Changing a minibinder against a fungal DUF6593 protein

The target is a DUF6593 domain-containing protein from Tricholomatineae, possibly just one domain of it. The site combines strands bearing aromatic, aliphatic and acidic side chains with neighboring loops. We have no binding measurements, so every structure and outcome here is a model's prediction.

Target sequence: MSFPFVTFTFNYNSSILNSVVVGPQARKFFQVMTDPADPRFTIFQDVETNAAAYIEWQAHPVVEIRGIIASQRVSQWLALAANQTSRTMAVKGRYYSWVPGGDSICMYSSGSPAEMFAKITRGDNTVKLEMTPQAIQAGLLEACVVSAFLLQCGRVID

Starting binder, 84 residues: KKEVIKSFARKMLEEIEDGMDGIYEVYYEQRRALLRAGITRQKAKEINPSLYNVIDRIAAFAKKDKEIDEESLEEIKKDLKKIL

Backbone model:
Amino acid sequence: MSFPFVTFTFNYNSSILNSVVVGPQARKFFQVMTDPADPRFTIFQDVETNAAAYIEWQAHPVVEIRGIIASQRVSQWLALAANQTSRTMAVKGRYYSWVPGGDSICMYSSGSPAEMFAKITRGDNTVKLEMTPQAIQAGLLEACVVSAFLLQCGRVID
Amino acid sequence: KKEVIKSFARKMLEEIEDGMDGIYEVYYEQRRALLRAGITRQKAKEINPSLYNVIDRIAAFAKKDKEIDEESLEEIKKDLKKIL
């Protein structure tokens, strides 16, 4: 028997670049903001209006997640694997793999056997991020939210 | 928070006086420092209007990939001095 997912949903009118991330019971977790007057940054704002993470858009975009991921290139943090389709994500000395398949992208632990920790699916003006309780307990919420955004935003991230 | 905002102003004024060759590099370094301290553009508008004005003016030029004109530079310097 598998554990139920905890679902986080990006809701937006035209673009995930300006979206609200809601969790169970429609509770708001983040506001994703890309201001056309200040387009260099996409900011992940928490419910206390602090910047929990940002993406700096430039030729090679940069990501920072407060307390989790020091400033670095997205191509370094979500590095394309040798197969050129999967991406390795490093968090606190542990590695995870985002693997595209069919209409979803699934994240696996690096263990043996690999366990699915998260799943991204695209809907109409939504993106769903499903996470296992184990992934949440491992402190992966912010990393998975930012990764889901980057994988679904339609911009060049390498 | 007050010290990172003053550092923004100090470093920006210093680069302006040095001839502005690295103005955008310094600007973005300082924007990142503000973000690490939790100071978004929206938060700056609330807590330090002079900081917001500087960010708003520079972002407009950066968005268009343009050099900052002399008139705007004088307004930017004026607001940076108010921060200090």

The target's F41, I43, Y54, E56 and E64 lie on strands, while D35 through R40 form a loop. Each candidate is compared with its parent, the best design so far, which stays in place unless a replacement is noted. All changes are to the binder.

What do L35M and R36I do in helix 2? The leucine packs against target F41 and Y54, the arginine pairs with target E64, and both make backbone hydrogen bonds with target R66.

Prediction: binding is much weaker. Methionine touches target F41 and I43, but the salt bridge and both hydrogen bonds disappear. Those losses probably matter, though neither change is isolated.

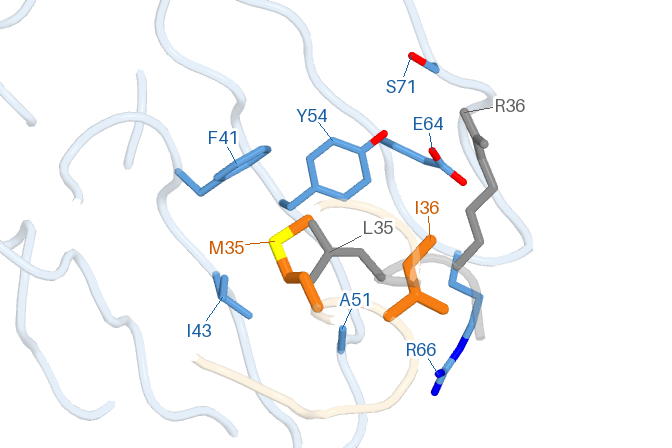
L35M and R36I near target F41, I43, Y54, E64 and R66, with old side chains gray, new ones orange and target residues blue. Throughout, dashed lines are the polar contacts of just the one model drawn; a bond that most other predictions lack is treated as absent in the text.

How about Y28Q with Q42Y? The tyrosine in helix 2 rests on target R40 and F41, while the glutamine in helix 3 grazes target Q45.

Prediction: much weaker binding, with no reliable placement of the binder. Losing the ring at 28 is a plausible cause, but Q42Y may contribute.

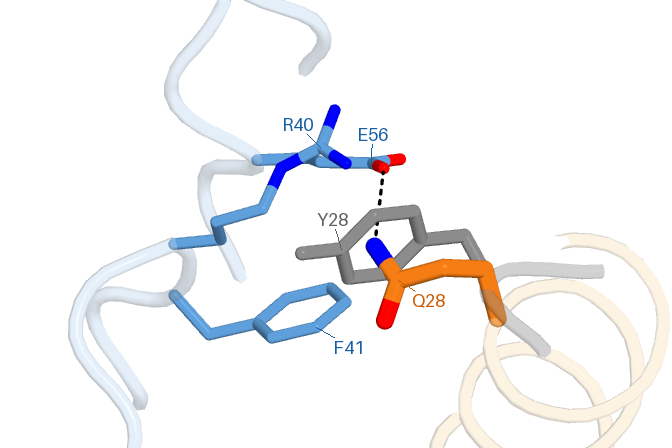
Y28Q beside target R40, F41 and E56.

What comes of A59S, where a helix 4 alanine brushes target A37 and D38?

Prediction: binding is about the same. Serine hydrogen bonds to target D38, perhaps only replacing a bond that water would supply.

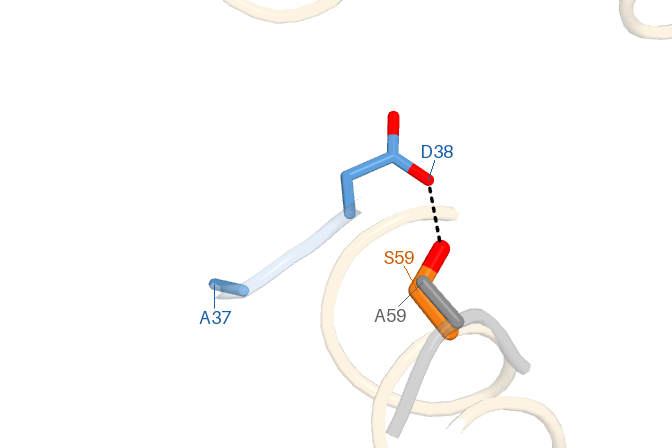
A59S beside target A37 and D38.

What happens with L35E, at the leucine lying against target F41 and Y54?

Prediction: binding becomes far weaker, and the model finds no convincing pose. A charged carboxylate likely pays heavily for giving up water against this hydrophobic patch.

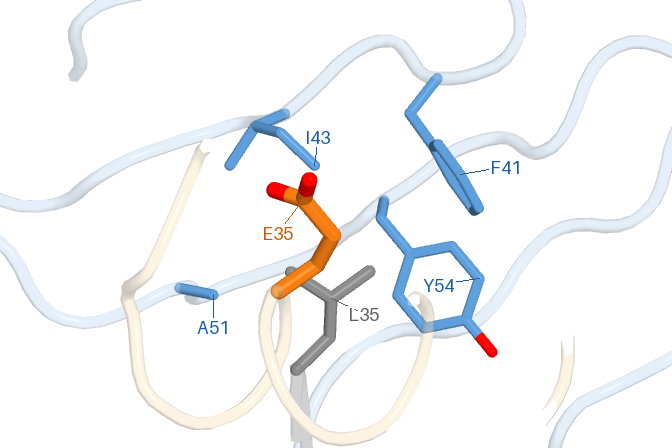
L35E near target F41, I43, A51 and Y54.

How does K63R fare? This helix 4 lysine packs against target P39 and hydrogen bonds to the backbone of target P36.

Prediction: there is little change in binding. Arginine keeps the proline contact and bonds to the backbone of target A37 instead, apparently an even trade.

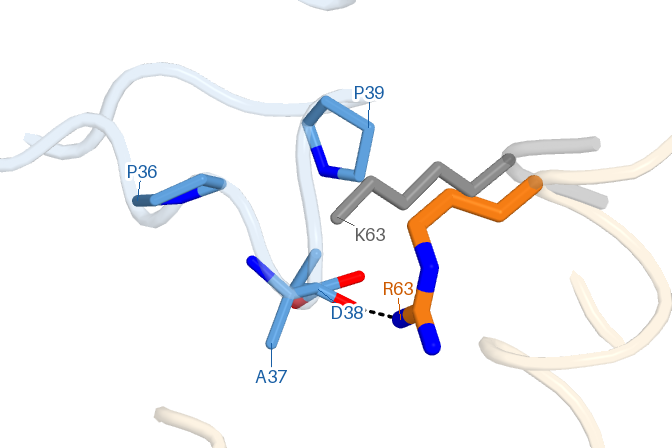
K63R beside target P36 through P39.

What about D21E with K63I? The loop aspartate has no lasting target contact, and the lysine meets target P36 and P39.

Prediction: binding holds level. The glutamate stays clear of the target, while isoleucine packs against target A37 and P39 without the hydrogen bond. Nonpolar contact seems sufficient here.

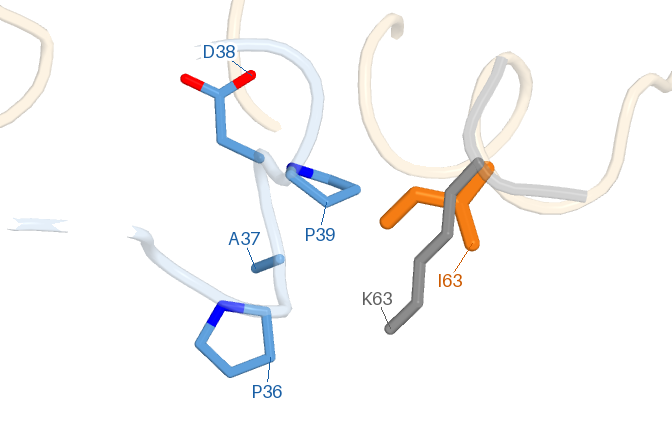
K63I beside target P36 through P39.

What does K43Y do in helix 3, where lysine only skims target T49?

Prediction: binding is essentially unchanged. Tyrosine finds no stable partner, suggesting this position is peripheral.

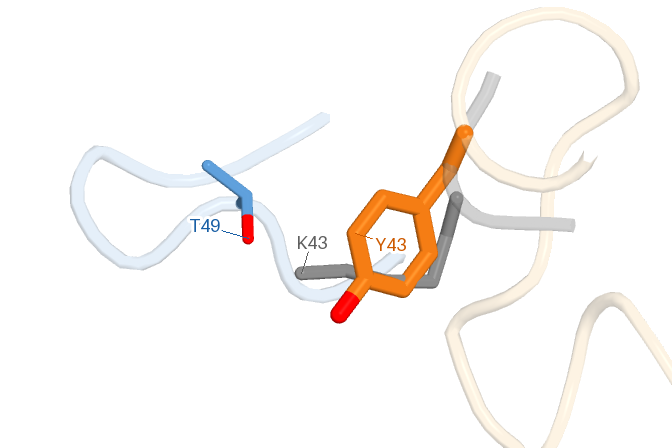
K43Y near target T49.

What follows from R32A and A37G in helix 2? The arginine packs against target Y54 and pairs with E56, but sits near the target's positive R40. The alanine grazes target R66.

Prediction: binding stays comparable. The new alanine hardly reaches the target, but binder T40 and K43 gain hydrogen bonds, and binder R41 switches from target D35 to D38. These contacts and reduced repulsion may offset the lost salt bridge.

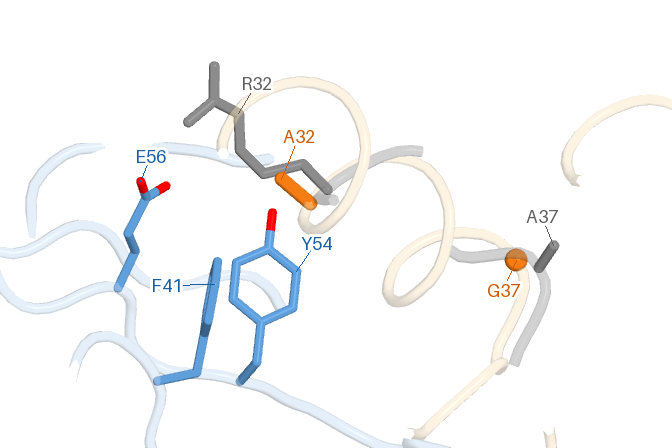
R32A and A37G with target F41, Y54 and E56.

How does Y28L alone fare, at the tyrosine resting on target R40 and F41?

Prediction: far weaker binding. Leucine still touches both residues, so the contacts alone do not explain it. A flat aromatic ring may suit arginine and phenylalanine better than a branched chain does.

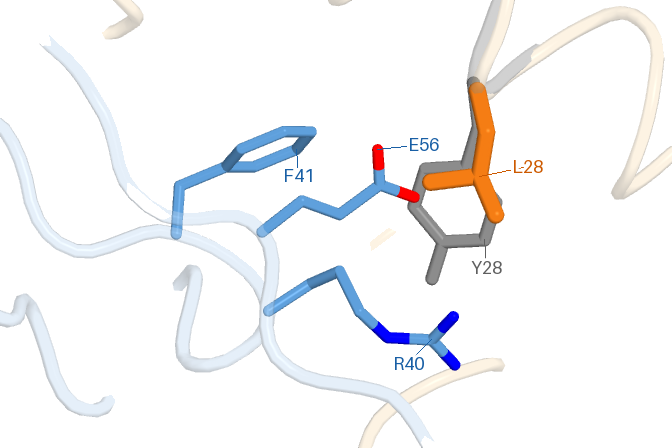
Y28L beside target R40, F41 and E56.

What about M20G, at a loop methionine with no regular target contact?

Prediction: binding is stronger, and this candidate becomes the parent. Glycine makes no lasting contact either. It may ease the binder's own turn, but the interface offers no explanation.

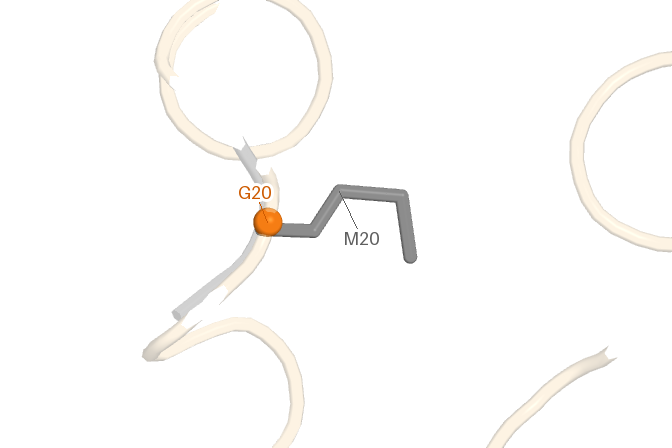
M20G, with no target residue close enough to draw.

What does K63G do to this parent, whose lysine meets target P36 and P39?

Prediction: binding is weaker. Both contacts go, as does binder A59's packing against target D38. New contacts with target T49 and A51 apparently cannot make up for leaving the proline loop uncovered.

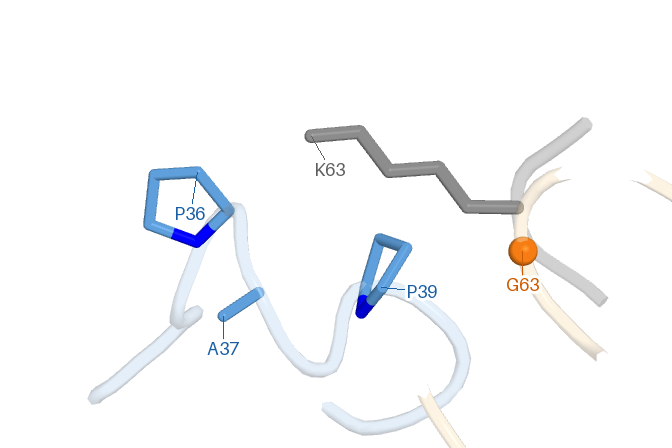
K63G beside target P36, A37 and P39.

How do A33K in helix 2 and D56S in helix 4 fare? Neither original residue consistently touches the target.

Prediction: stronger binding, making this the parent, with M20G retained. Neither new residue engages the target, and binder L35 and R41 stop packing against target Y54 and D38, respectively. The added positive charge might suit the site's acidic residues, but contacts do not explain the gain, and neither change can be credited alone.

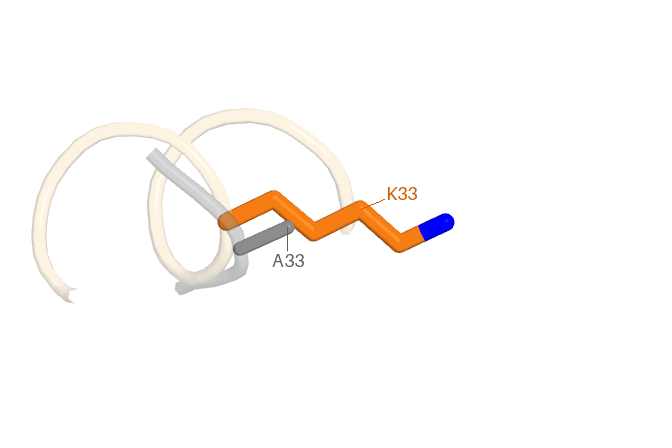
A33K, with no target residue close enough to draw.

What comes of L35S with K63L? The leucine now sits against target F41 and I43, and the lysine still meets target P36 and P39.

Prediction: binding is much weaker. The pose shifts, serine keeps only target F41, and binder Y28 loses that ring. The new leucine retains target P39. Since isoleucine was tolerated at 63, L35S is the likelier cause.

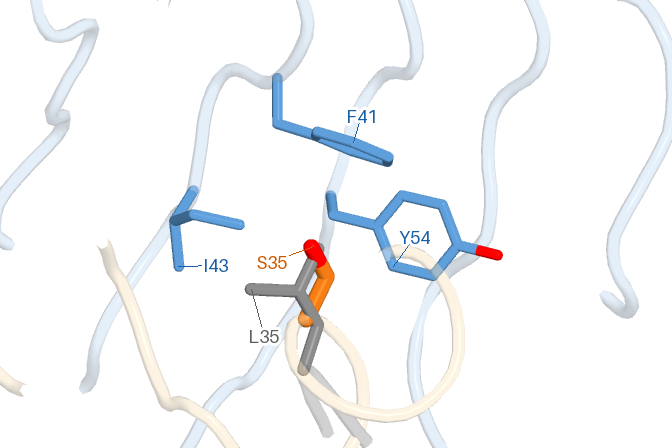
L35S near target F41, I43 and Y54.

What does K63G do in the current parent, where lysine makes the same contacts with target P36 and P39?

Prediction: this time binding is far weaker. Glycine scarcely reaches target P39, which again suggests that the loop needs a substantial side chain against it.

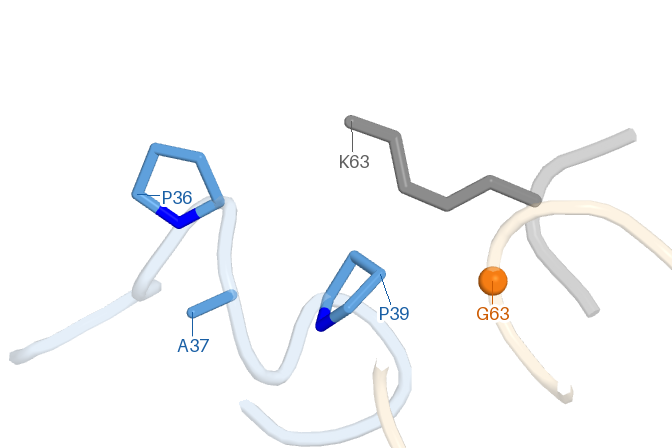
K63G beside target P36, A37 and P39.

How about Y28R with R31Y in helix 2? Both original residues pack against target F41. The tyrosine also meets target R40, and the arginine pairs with target D38.

Prediction: much weaker binding results. The new tyrosine touches target F41 but cannot form the salt bridge, and the new arginine only brushes the like-charged target R40. Ring and charge seem not to be interchangeable.

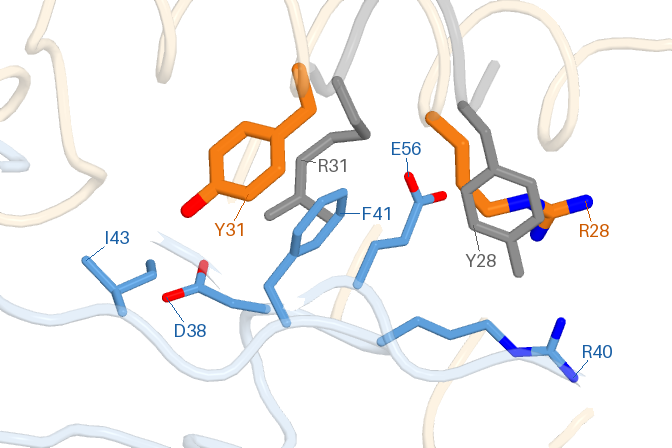
Y28R and R31Y with target D38, R40, F41, I43 and E56.

What happens with R31K and R32I? The first arginine meets target D38 and F41, while the second meets target Y54 and E56, close to R40.

Prediction: binding turns far weaker. Lysine keeps both partners, isoleucine packs against target F41 and Y54 without the E56 salt bridge, and binder K63 loses target P39. Alanine was tolerated at 32 earlier, so isoleucine's shape or lysine's different geometry may matter more than the lost charge.

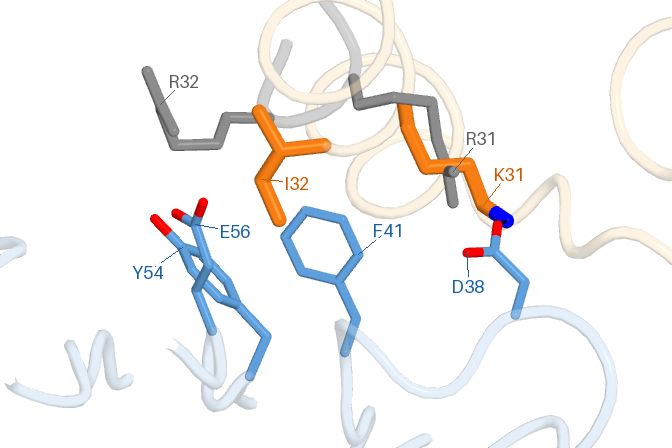
R31K and R32I with target D38, F41, Y54 and E56.

What do L35Y and Q42Y do? The leucine packs against target F41 and I43, and the glutamine now skims target D35.

Prediction: binding is much weaker. Tyrosine at 35 keeps the packing and hydrogen bonds to target D38, while tyrosine at 42 bonds to target D35. These added contacts do not explain the result, though two bulky rings could crowd the interface.

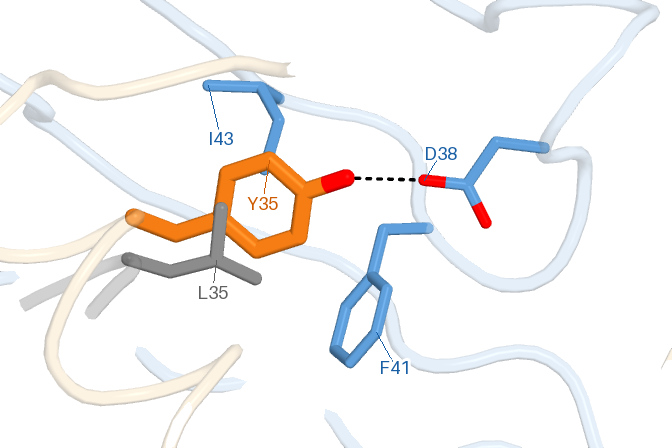
L35Y beside target D38, F41 and I43.

The best design carries M20G, A33K and D56S, none of which steadily touches the target. Its interface is modelled with confidence, and its predicted binding is much stronger than that of the starting binder.

Final sequence: KKEVIKSFARKMLEEIEDGGDGIYEVYYEQRRKLLRAGITRQKAKEINPSLYNVISRIAAFAKKDKEIDEESLEEIKKDLKKIL

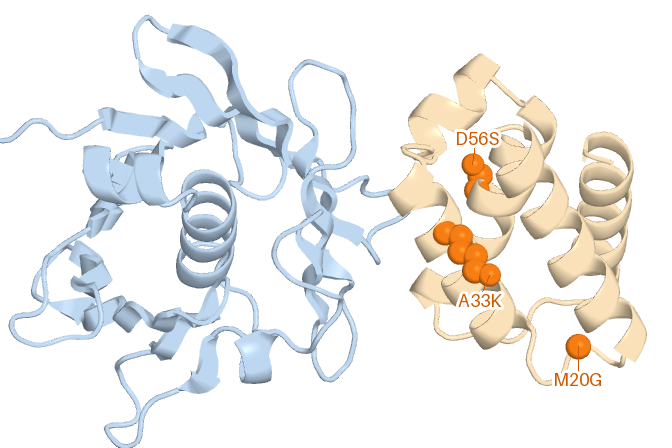
The final complex, with the target pale blue, the binder pale orange and changed side chains as orange spheres.

For this target, the predictions favor an interface centered on its F41. On the binder, that means tyrosine at 28 against target R40 and F41, and leucine at 35 against target F41 and I43. Position 63 needs enough side chain to cover target P39, and lysine, arginine or isoleucine appears to serve. Binder arginines at 31, 36 and 41 pair with target D38, E64 and D35 and look worth keeping, although none was changed alone. Binder R32 pairs with target E56 but seems less essential.

The predictions argue against removing the ring at 28, putting an acid at 35 or using glycine at 63. Other replacements at 35 also fared poorly, though always alongside a second change. Extra hydrogen bonds bring no dependable benefit, and the predicted gains come from keeping the contact residues while changing positions away from the interface.